# Minibinder substitutions against a Rhododendron PB1 domain-containing protein

A methionine on a β-strand, flanked by other nonpolar side chains, marks the site studied here on a PB1 domain-containing protein from Rhododendron griersonianum. The binder is a helical miniprotein of 86 residues. All structures and binding effects are computed, and none has been tested by experiment.

Target sequence: MSTTPRKLMCFCYSGGERMANADGSLGKYMGGVSEATVIEDGISFEELVVKICSRMDMSPDGKSLFYSTSKDKSKHLHMRDVDGVSMMFYLNEDEVDIFVEEETLANTPKECNISSSDTILKRLLF

Starting binder sequence: MRRILRDFRDLVAFLKEIYRREAGRDPNAEEKLYELFERIIPATIHRIERKIKRERRRRRALRELRRAIEEQARLIRRLIEEVRNQ

This is the structural model for those sequences.
Amino acid sequence: MSTTPRKLMCFCYSGGERMANADGSLGKYMGGVSEATVIEDGISFEELVVKICSRMDMSPDGKSLFYSTSKDKSKHLHMRDVDGVSMMFYLNEDEVDIFVEEETLANTPKECNISSSDTILKRLLF
Amino acid sequence: MRRILRDFRDLVAFLKEIYRREAGRDPNAEEKLYELFERIIPATIHRIERKIKRERRRRRALRELRRAIEEQARLIRRLIEEVRNQ
Repeated sequence: MSTTPRKLMCFCYSGGERMANADGSLGKYMGGVSEATVIEDGISFEELVVKICSRMDMSPDGKSLFYSTSKDKSKHLHMRDVDGVSMMFYLNEDEVDIFVEEETLANTPKECNISSSDTILKRLLF
Repeated sequence: MRRILRDFRDLVAFLKEIYRREAGRDPNAEEKLYELFERIIPATIHRIERKIKRERRRRRALRELRRAIEEQARLIRRLIEEVRNQ
């Protein structure tokens, strides 16, 4: 078999939101902008974020990536490292929807995450 | 422009690869091809529109830079005249 890496056609979305279906599951993306690009298996997470954000004219800082799966387009799976990228390629055959979102306020470095880590460390020490 | 056209052609080429594989395997291969192609079109148009917007901003910035340099040149000439009059 060829050593040519697998490809995915990525449809990238930002600036809008996914609509809820009648059963509460996530549906189609409404509003915002869309882009399309081809990615090859073996791309690092950092390279993927930069590629997508560059194509969409946005900074990669403070962005989170989510994707759907071929089996269930309602999925909204968080991709945050090389294992996440590998899983995306495993779960999807030819195309994938990728959603670019701002990090939530719970993920801001000044409040929730820093406080939670500091609190956990203090409990362990005392 | 040439990069956008090349990237569009690469998307279409990959779509053709998908179709060649699926045509003997999936009776809905043509519908899949059409659906993906119709998603590529607005993505490419949005990219063209953003490129036009970026070029307009660049042209404006260059005109502003030119004006700033011309203003500095006037200030320097004025300083030279003040020195000569001493």

In the starting model, binder L11, F14 and I40 surround that methionine, target M9. Binder R21, R25, K32 and R39 pair with an acidic patch formed by target E93, D94 and D97. On the other flank, binder R50 reaches target E35 and D57. Each mutant is made from the current lead, the best design up to that point, and compared with it.

## Helix 2 near target S34 and E35

Benchmarked against the starting design, the H46F mutant ranks far higher for predicted binding. The histidine in helix 2 hydrogen-bonds to the backbone of target S34, whereas the phenylalanine only grazes that residue. Elsewhere, binder L15 settles against target M9, and binder K32 and K51 gain salt bridges to target E95 and D57. Binder R47 stops packing against target R55, and binder R54 loses its bridge to target D57. The gain may come from these adjustments, since the ring's own contacts do not explain it. This mutant becomes the current lead.

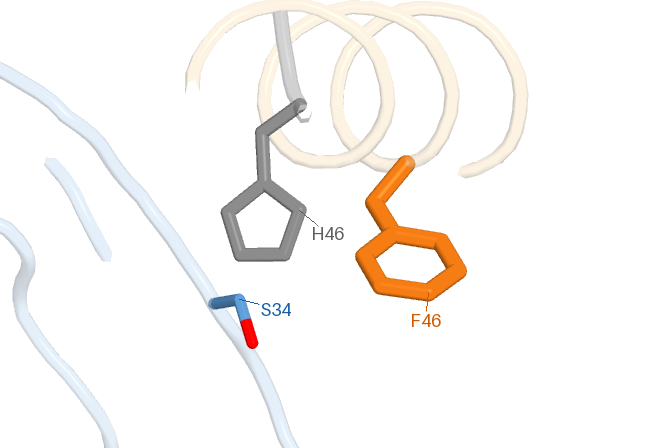
H46F beside target S34, with the old side chain in gray, the new one in orange and the target residue in blue. These views use one predicted model apiece and draw its polar contacts as dashes; some don't hold up in repeat predictions, and the text doesn't count them.

According to the model, combining K16F, F46S, E55P and L75A likely enhances binding. Only position 46 touches the target, and its small serine restores the hydrogen bond to the target S34 backbone. Binder R50 also bonds to that backbone and rests against target V33, perhaps because the ring's departure leaves room. No substitution can be credited alone, and all four are carried forward.

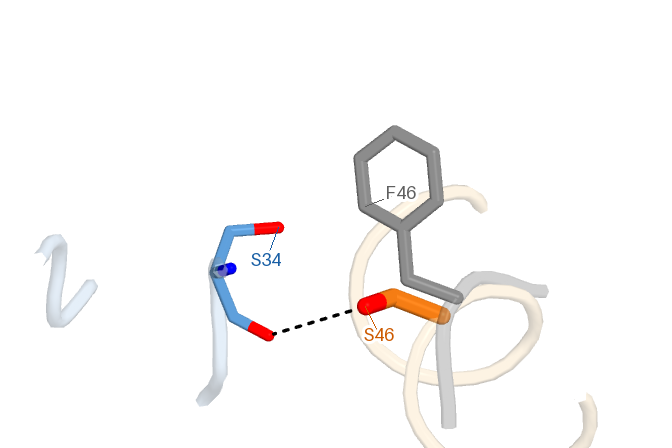
F46S beside target S34.

Computed evaluation of R47W places it below the current lead. The arginine in helix 2 lies against target E35, although close to the like charge of target R55. Tryptophan removes that repulsion and packs against R55, but gives up E35. Binder F14 also loses target V38, and binder R50 its bond to the target S34 backbone. A flexible, positive side chain seems to suit this spot better than a bulky ring, and R47 stays.

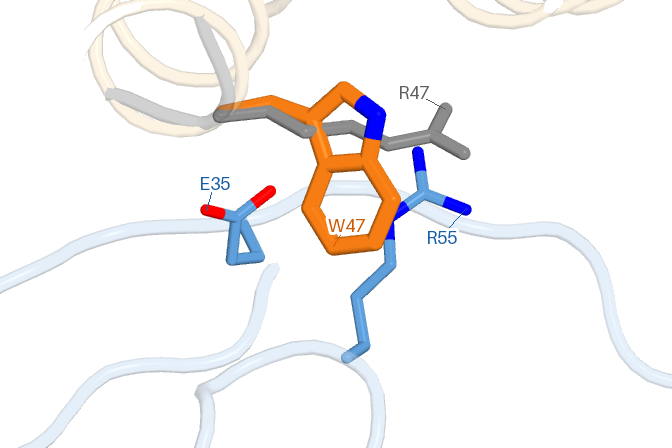
R47W with target E35 and R55.

## The first loop and the strand face

The G24H mutant is predicted to bind about as well as the current lead. This position lies in the loop after helix 1, where neither residue makes a lasting target contact. The glycine is kept.

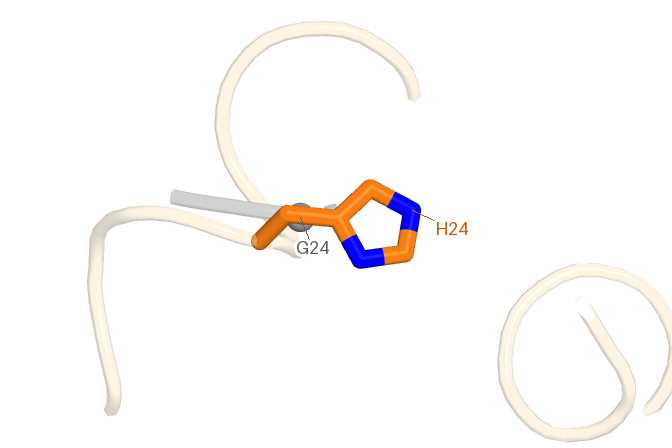
G24H, with no target residue near enough to be drawn.

With D7R and F14K, the complex is expected to form far less readily. Both sit in helix 1. Binder D7 forms a salt bridge with target R55, and arginine puts a like charge there instead. Binder F14 covers target K7, L8, M9 and V38, of which lysine retains only M9. The binder shifts, and its R47 and R50 stop packing against target E35. Charge repulsion and lost nonpolar cover are both plausible causes, and neither substitution is adopted.

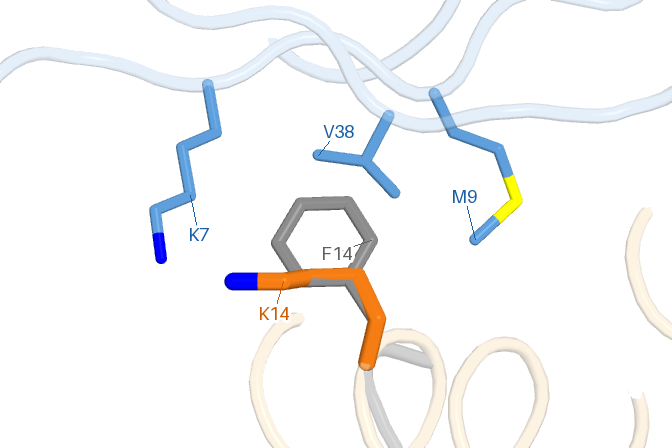
F14K with target K7, M9 and V38.

A43L makes for an essentially unchanged binder in the predictions. The alanine in helix 2 rests on target E35 and A36, and leucine extends that contact to target F11 and S34. Helix 1 gains contacts with target K7 and R55, but binder L36, I40 and S46 lose theirs with target E95, F11 and S34, respectively. The extra bulk appears to trade some contacts for others, so alanine remains.

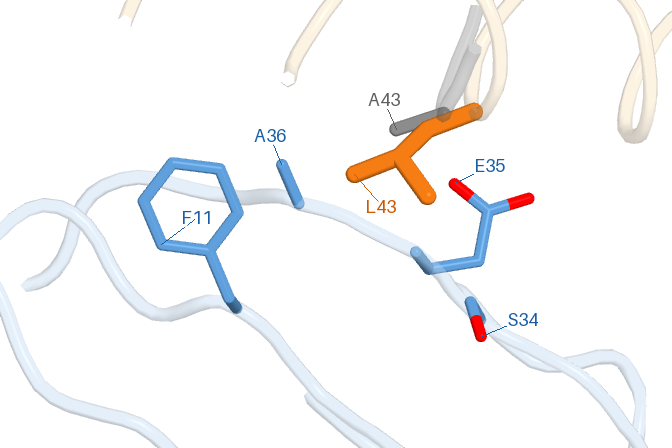
A43L with target F11, S34, E35 and A36.

Compared with the current lead, the mutant carrying L11N and E22R ranks higher for predicted binding. In helix 1, L11 packs against target M9, A36 and T37. Asparagine keeps the M9 contact and hydrogen-bonds to the backbone of A36, as an amide can along an exposed strand edge. Binder E22 faces the like charges of target E93 and D94, while arginine forms salt bridges with both. Binder R47 also gains a bridge to target E35. Turning repulsion into attraction is an appealing explanation, but the two substitutions are not tested apart. Both enter the current lead.

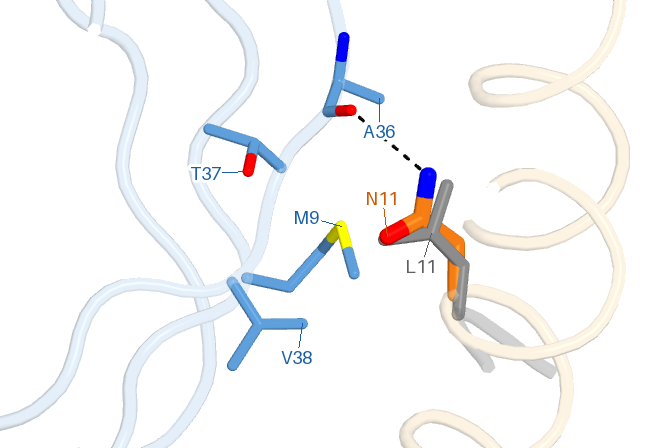
L11N with target M9, A36, T37 and V38.

## Helix 3 and the loop before it

The model suggests that R57A has little effect on binding. Binder position 57 lies in helix 3 and has no persistent target contact as either arginine or alanine. The current lead is unchanged.

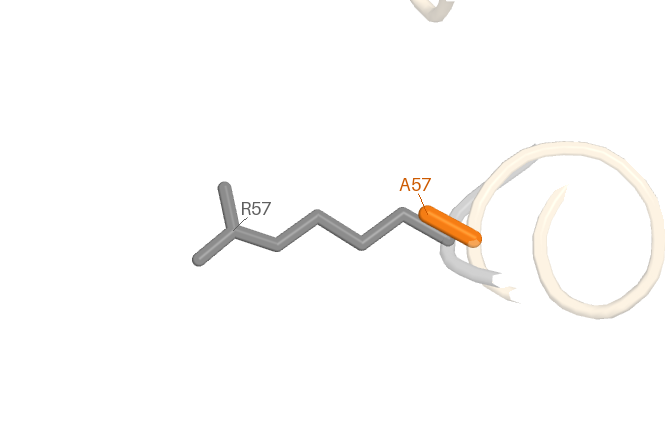
R57A, with no target residue within drawing range.

The calculations place R54D with E64Q about level with the current lead. Binder R54, in the loop, no longer reaches target D57 in this background, which may be why reversing its charge is tolerated. Position 64 in helix 3 is also out of contact before and after. Neither substitution is retained.

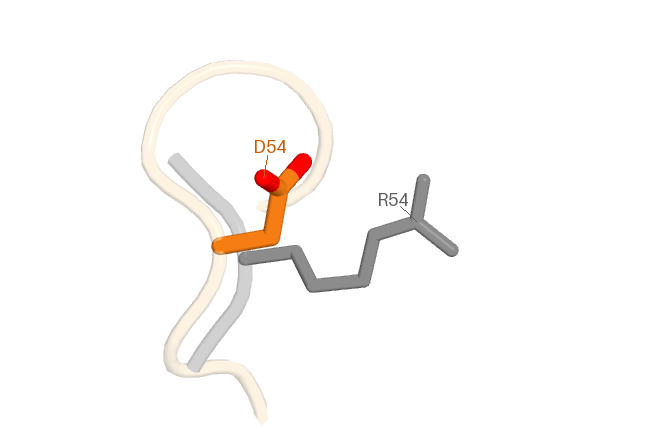
R54D, with no target residue close enough to show.

## The acidic flanks and the nonpolar center

The mutant with L36M and K51L is a worse predicted binder than the current lead. Both positions are in helix 2. Methionine preserves the packing of L36 against target F11 and E95. Leucine at 51, however, cannot replace the lysine's salt bridge to target D57, and binder K32 also loses its bridge to target E95. The missing charge pairs are the likelier cause, and the mutant is set aside.

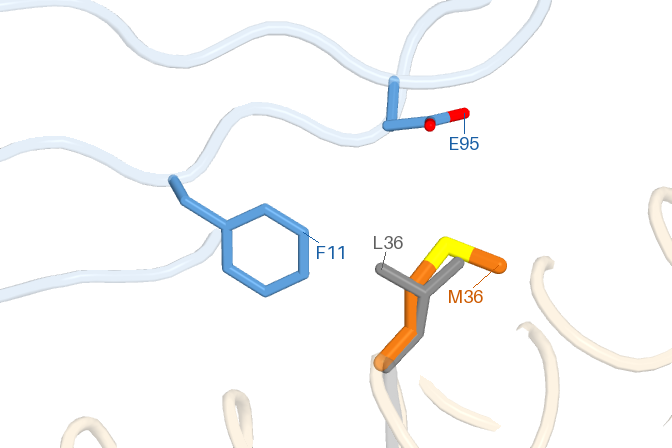
L36M with target F11 and E95.

If the binder takes on D7Q, F14L, R22Y and K51R, the complex is expected to form less readily. Binder D7 by now only brushes target R55, and glutamine hydrogen-bonds to it. Leucine at 14 reaches the same target residues as phenylalanine, and arginine at 51 keeps the bridge to target D57. Tyrosine at 22 replaces the salt bridges to target E93 and D94 with hydrogen bonds, while binder S46 loses its bond to target S34. The lost charge at 22 or the smaller side chain at 14 could be responsible. None of the four is kept.

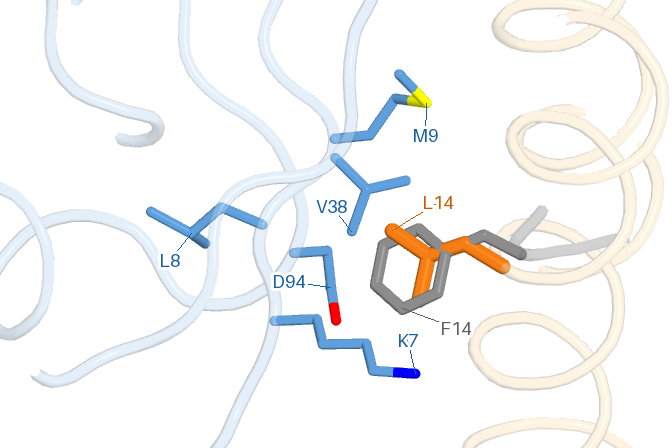
F14L with target K7, L8, M9, V38 and D94.

Together, R22Q and R50W make for a worse binder in the model. Glutamine at 22 offers target E93 and D94 hydrogen bonds in place of salt bridges. Binder R50 is widely connected: it packs against target V33 and M56, bonds to the backbones of target S34 and R55, and pairs with target E35 and D57. Tryptophan engages only D57. Each substitution removes a positive charge from an acidic flank, so either could contribute, and both arginines stay.

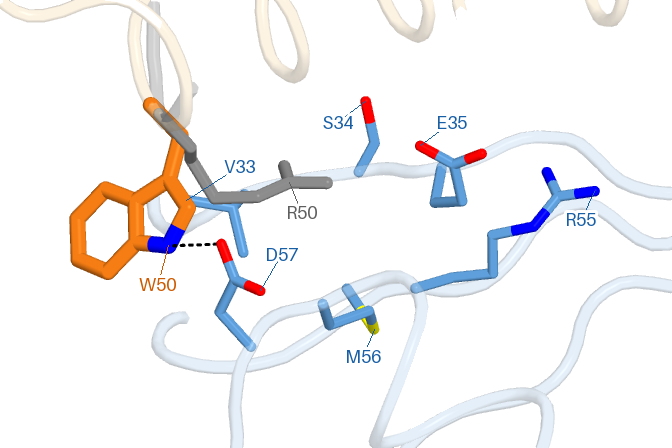
R50W with target V33, S34, E35, R55, M56 and D57.

Against the current lead, the mutant with F14Y and K32F ranks far lower for predicted binding. Tyrosine at 14 adds a hydrogen bond to the target K7 backbone but loses target L8. Phenylalanine at 32, in helix 2, gives up the bridge to target E95 and finds no replacement. Binder L36 loses target F11 and E95, binder R22 loses its bridge to target E93, and the binder's own E35 comes near the like charge of target E95. The hold on the acidic patch appears to loosen, though the share due to each substitution is unknown. The current lead stands.

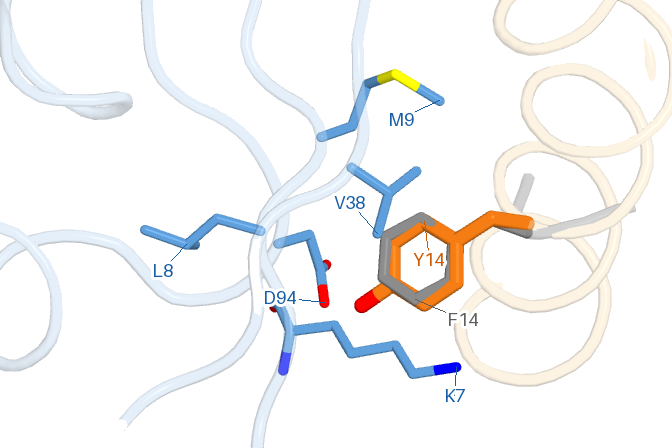
F14Y with target K7, L8, M9, V38 and D94.

## The margins of the interface

From the model, Q72E likely leaves binding about the same. Neither glutamine nor glutamate at this helix 3 position engages the target, and the substitution is not carried forward.

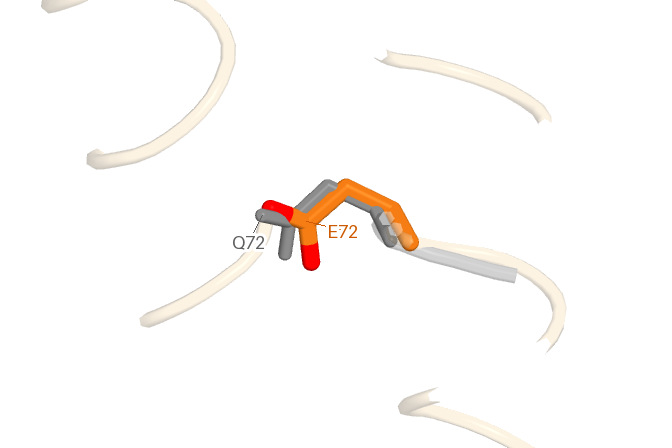
Q72E, with no target residue near enough to appear.

Computed evaluation puts L15P with K51R roughly level with the current lead. Proline in helix 1 gives up the leucine's contact with target M9, while arginine at 51 preserves the bridge to target D57. Among other shifts, binder E17 gains a salt bridge to target K7 and binder R21 loses one to target D94. Proline usually strains a helix, but no net cost is evident here. Neither substitution is adopted.

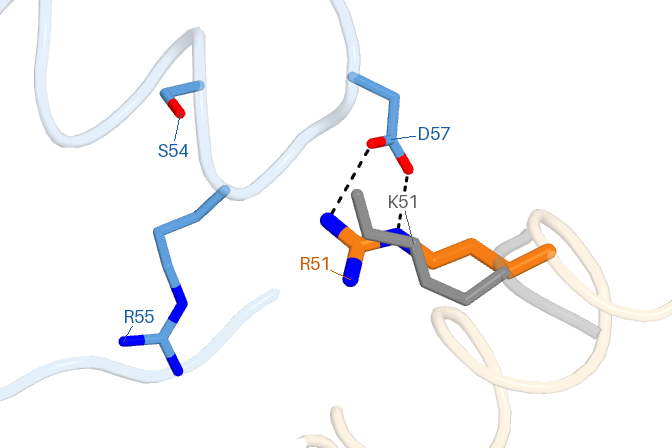
K51R with target S54, R55 and D57.

The L15A mutant is predicted to be about as good a binder as the current lead. Alanine scarcely reaches target M9, and binder N11 picks up packing against target A36. As with proline, the result suggests that the leucine's contact is dispensable. L15 nonetheless remains.

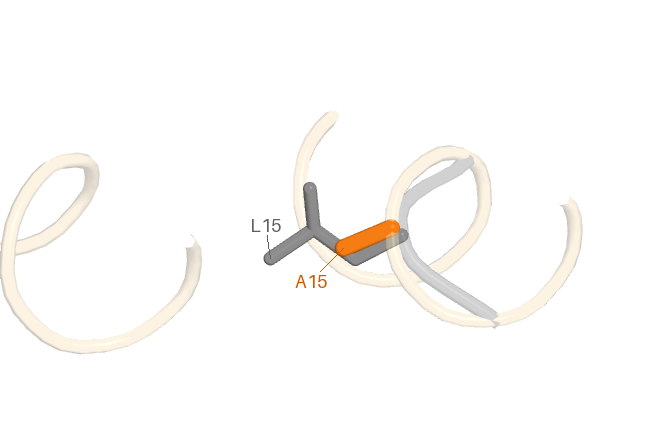
L15A, with no target residue close enough to be drawn.

With P42N, the complex is expected to form about as readily. Proline and asparagine at this helix 2 position both only skim target S34, so little changes at the interface. The proline is kept.

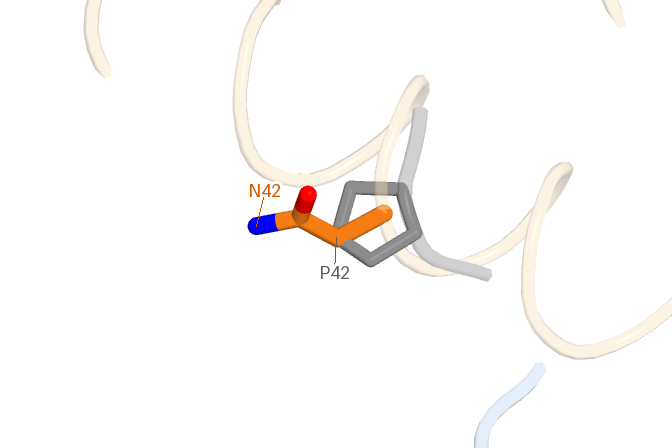
P42N, with no target residue within drawing range.

## The strand edge and the acidic patch

The combination of N11D, R21I, R25K and L36H makes for a far worse predicted binder. Aspartate at 11 still touches target M9 but lacks the amide hydrogen donor, and the bond to the target A36 backbone disappears. Isoleucine at 21 loses the bridge to target D94. Lysine at loop position 25 loses the bridge to target E93 despite keeping the charge. Histidine at 36 retains target F11 and E95, yet binder K32, I40 and A43 lose contact with target E95, F11 and A36, respectively. The damage may be cumulative, and the mutant is discarded.

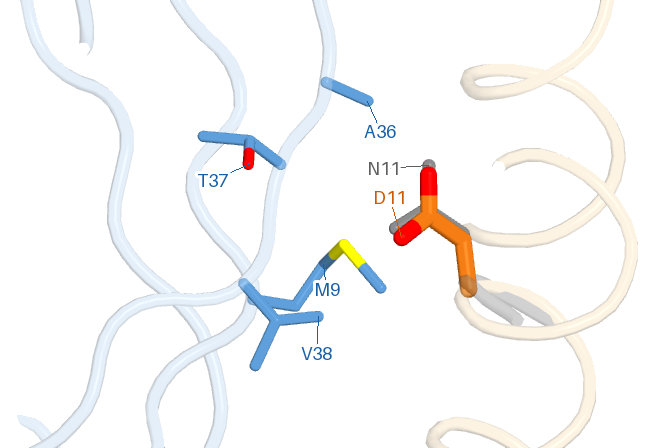
N11D with target M9, A36, T37 and V38.

## What the target favors

The best design overall carries L11N, K16F, E22R, H46S, E55P and L75A. It ranks far above the starting design for predicted binding, and its interface is modeled with confidence.

Final binder sequence: MRRILRDFRDNVAFLFEIYRRRAGRDPNAEEKLYELFERIIPATISRIERKIKRPRRRRRALRELRRAIEEQARAIRRLIEEVRNQ

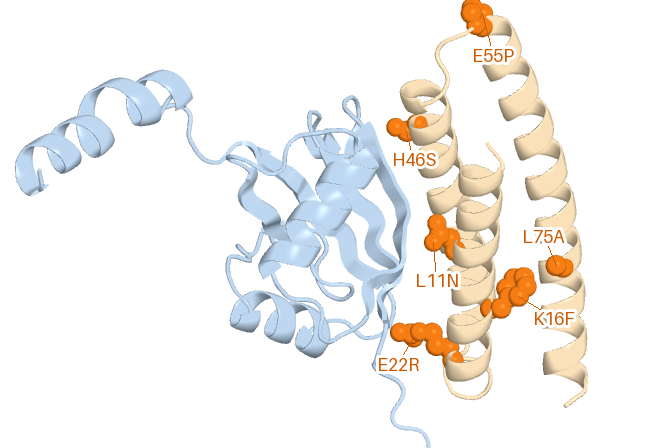
The final complex, with the target in pale blue, the binder in pale orange and side chains that differ from the start as orange spheres.

The predictions favor nonpolar cover for the target's strands: binder F14 over target K7, L8, M9 and V38, with binder L36 and I40 over target F11. Every mutant replacing F14 ranks lower, although each carries other substitutions. Along the strand edge, the favored design uses small polar side chains, binder N11 and S46, to bond to the backbone of target A36 and S34. Position 46 also accepts phenylalanine, and position 43 takes alanine or leucine.

On both flanks, the predictions favor long, positive side chains. Binder R21, R22, R25, K32 and R39 meet target E93, D94, E95 and D97. Binder R47 and R50, with lysine or arginine at 51, meet target E35 and D57. Positions 15, 24, 42 and 54 tolerate the substitutions tried, as do 57, 64 and 72 in helix 3.

The predictions argue against tryptophan at binder position 47. With less certainty, because these changes come in combinations, they also disfavor neutral residues at 21, 22, 32, 50 or 51, an acid at 11 or 22, and positive charges at 7 and 14.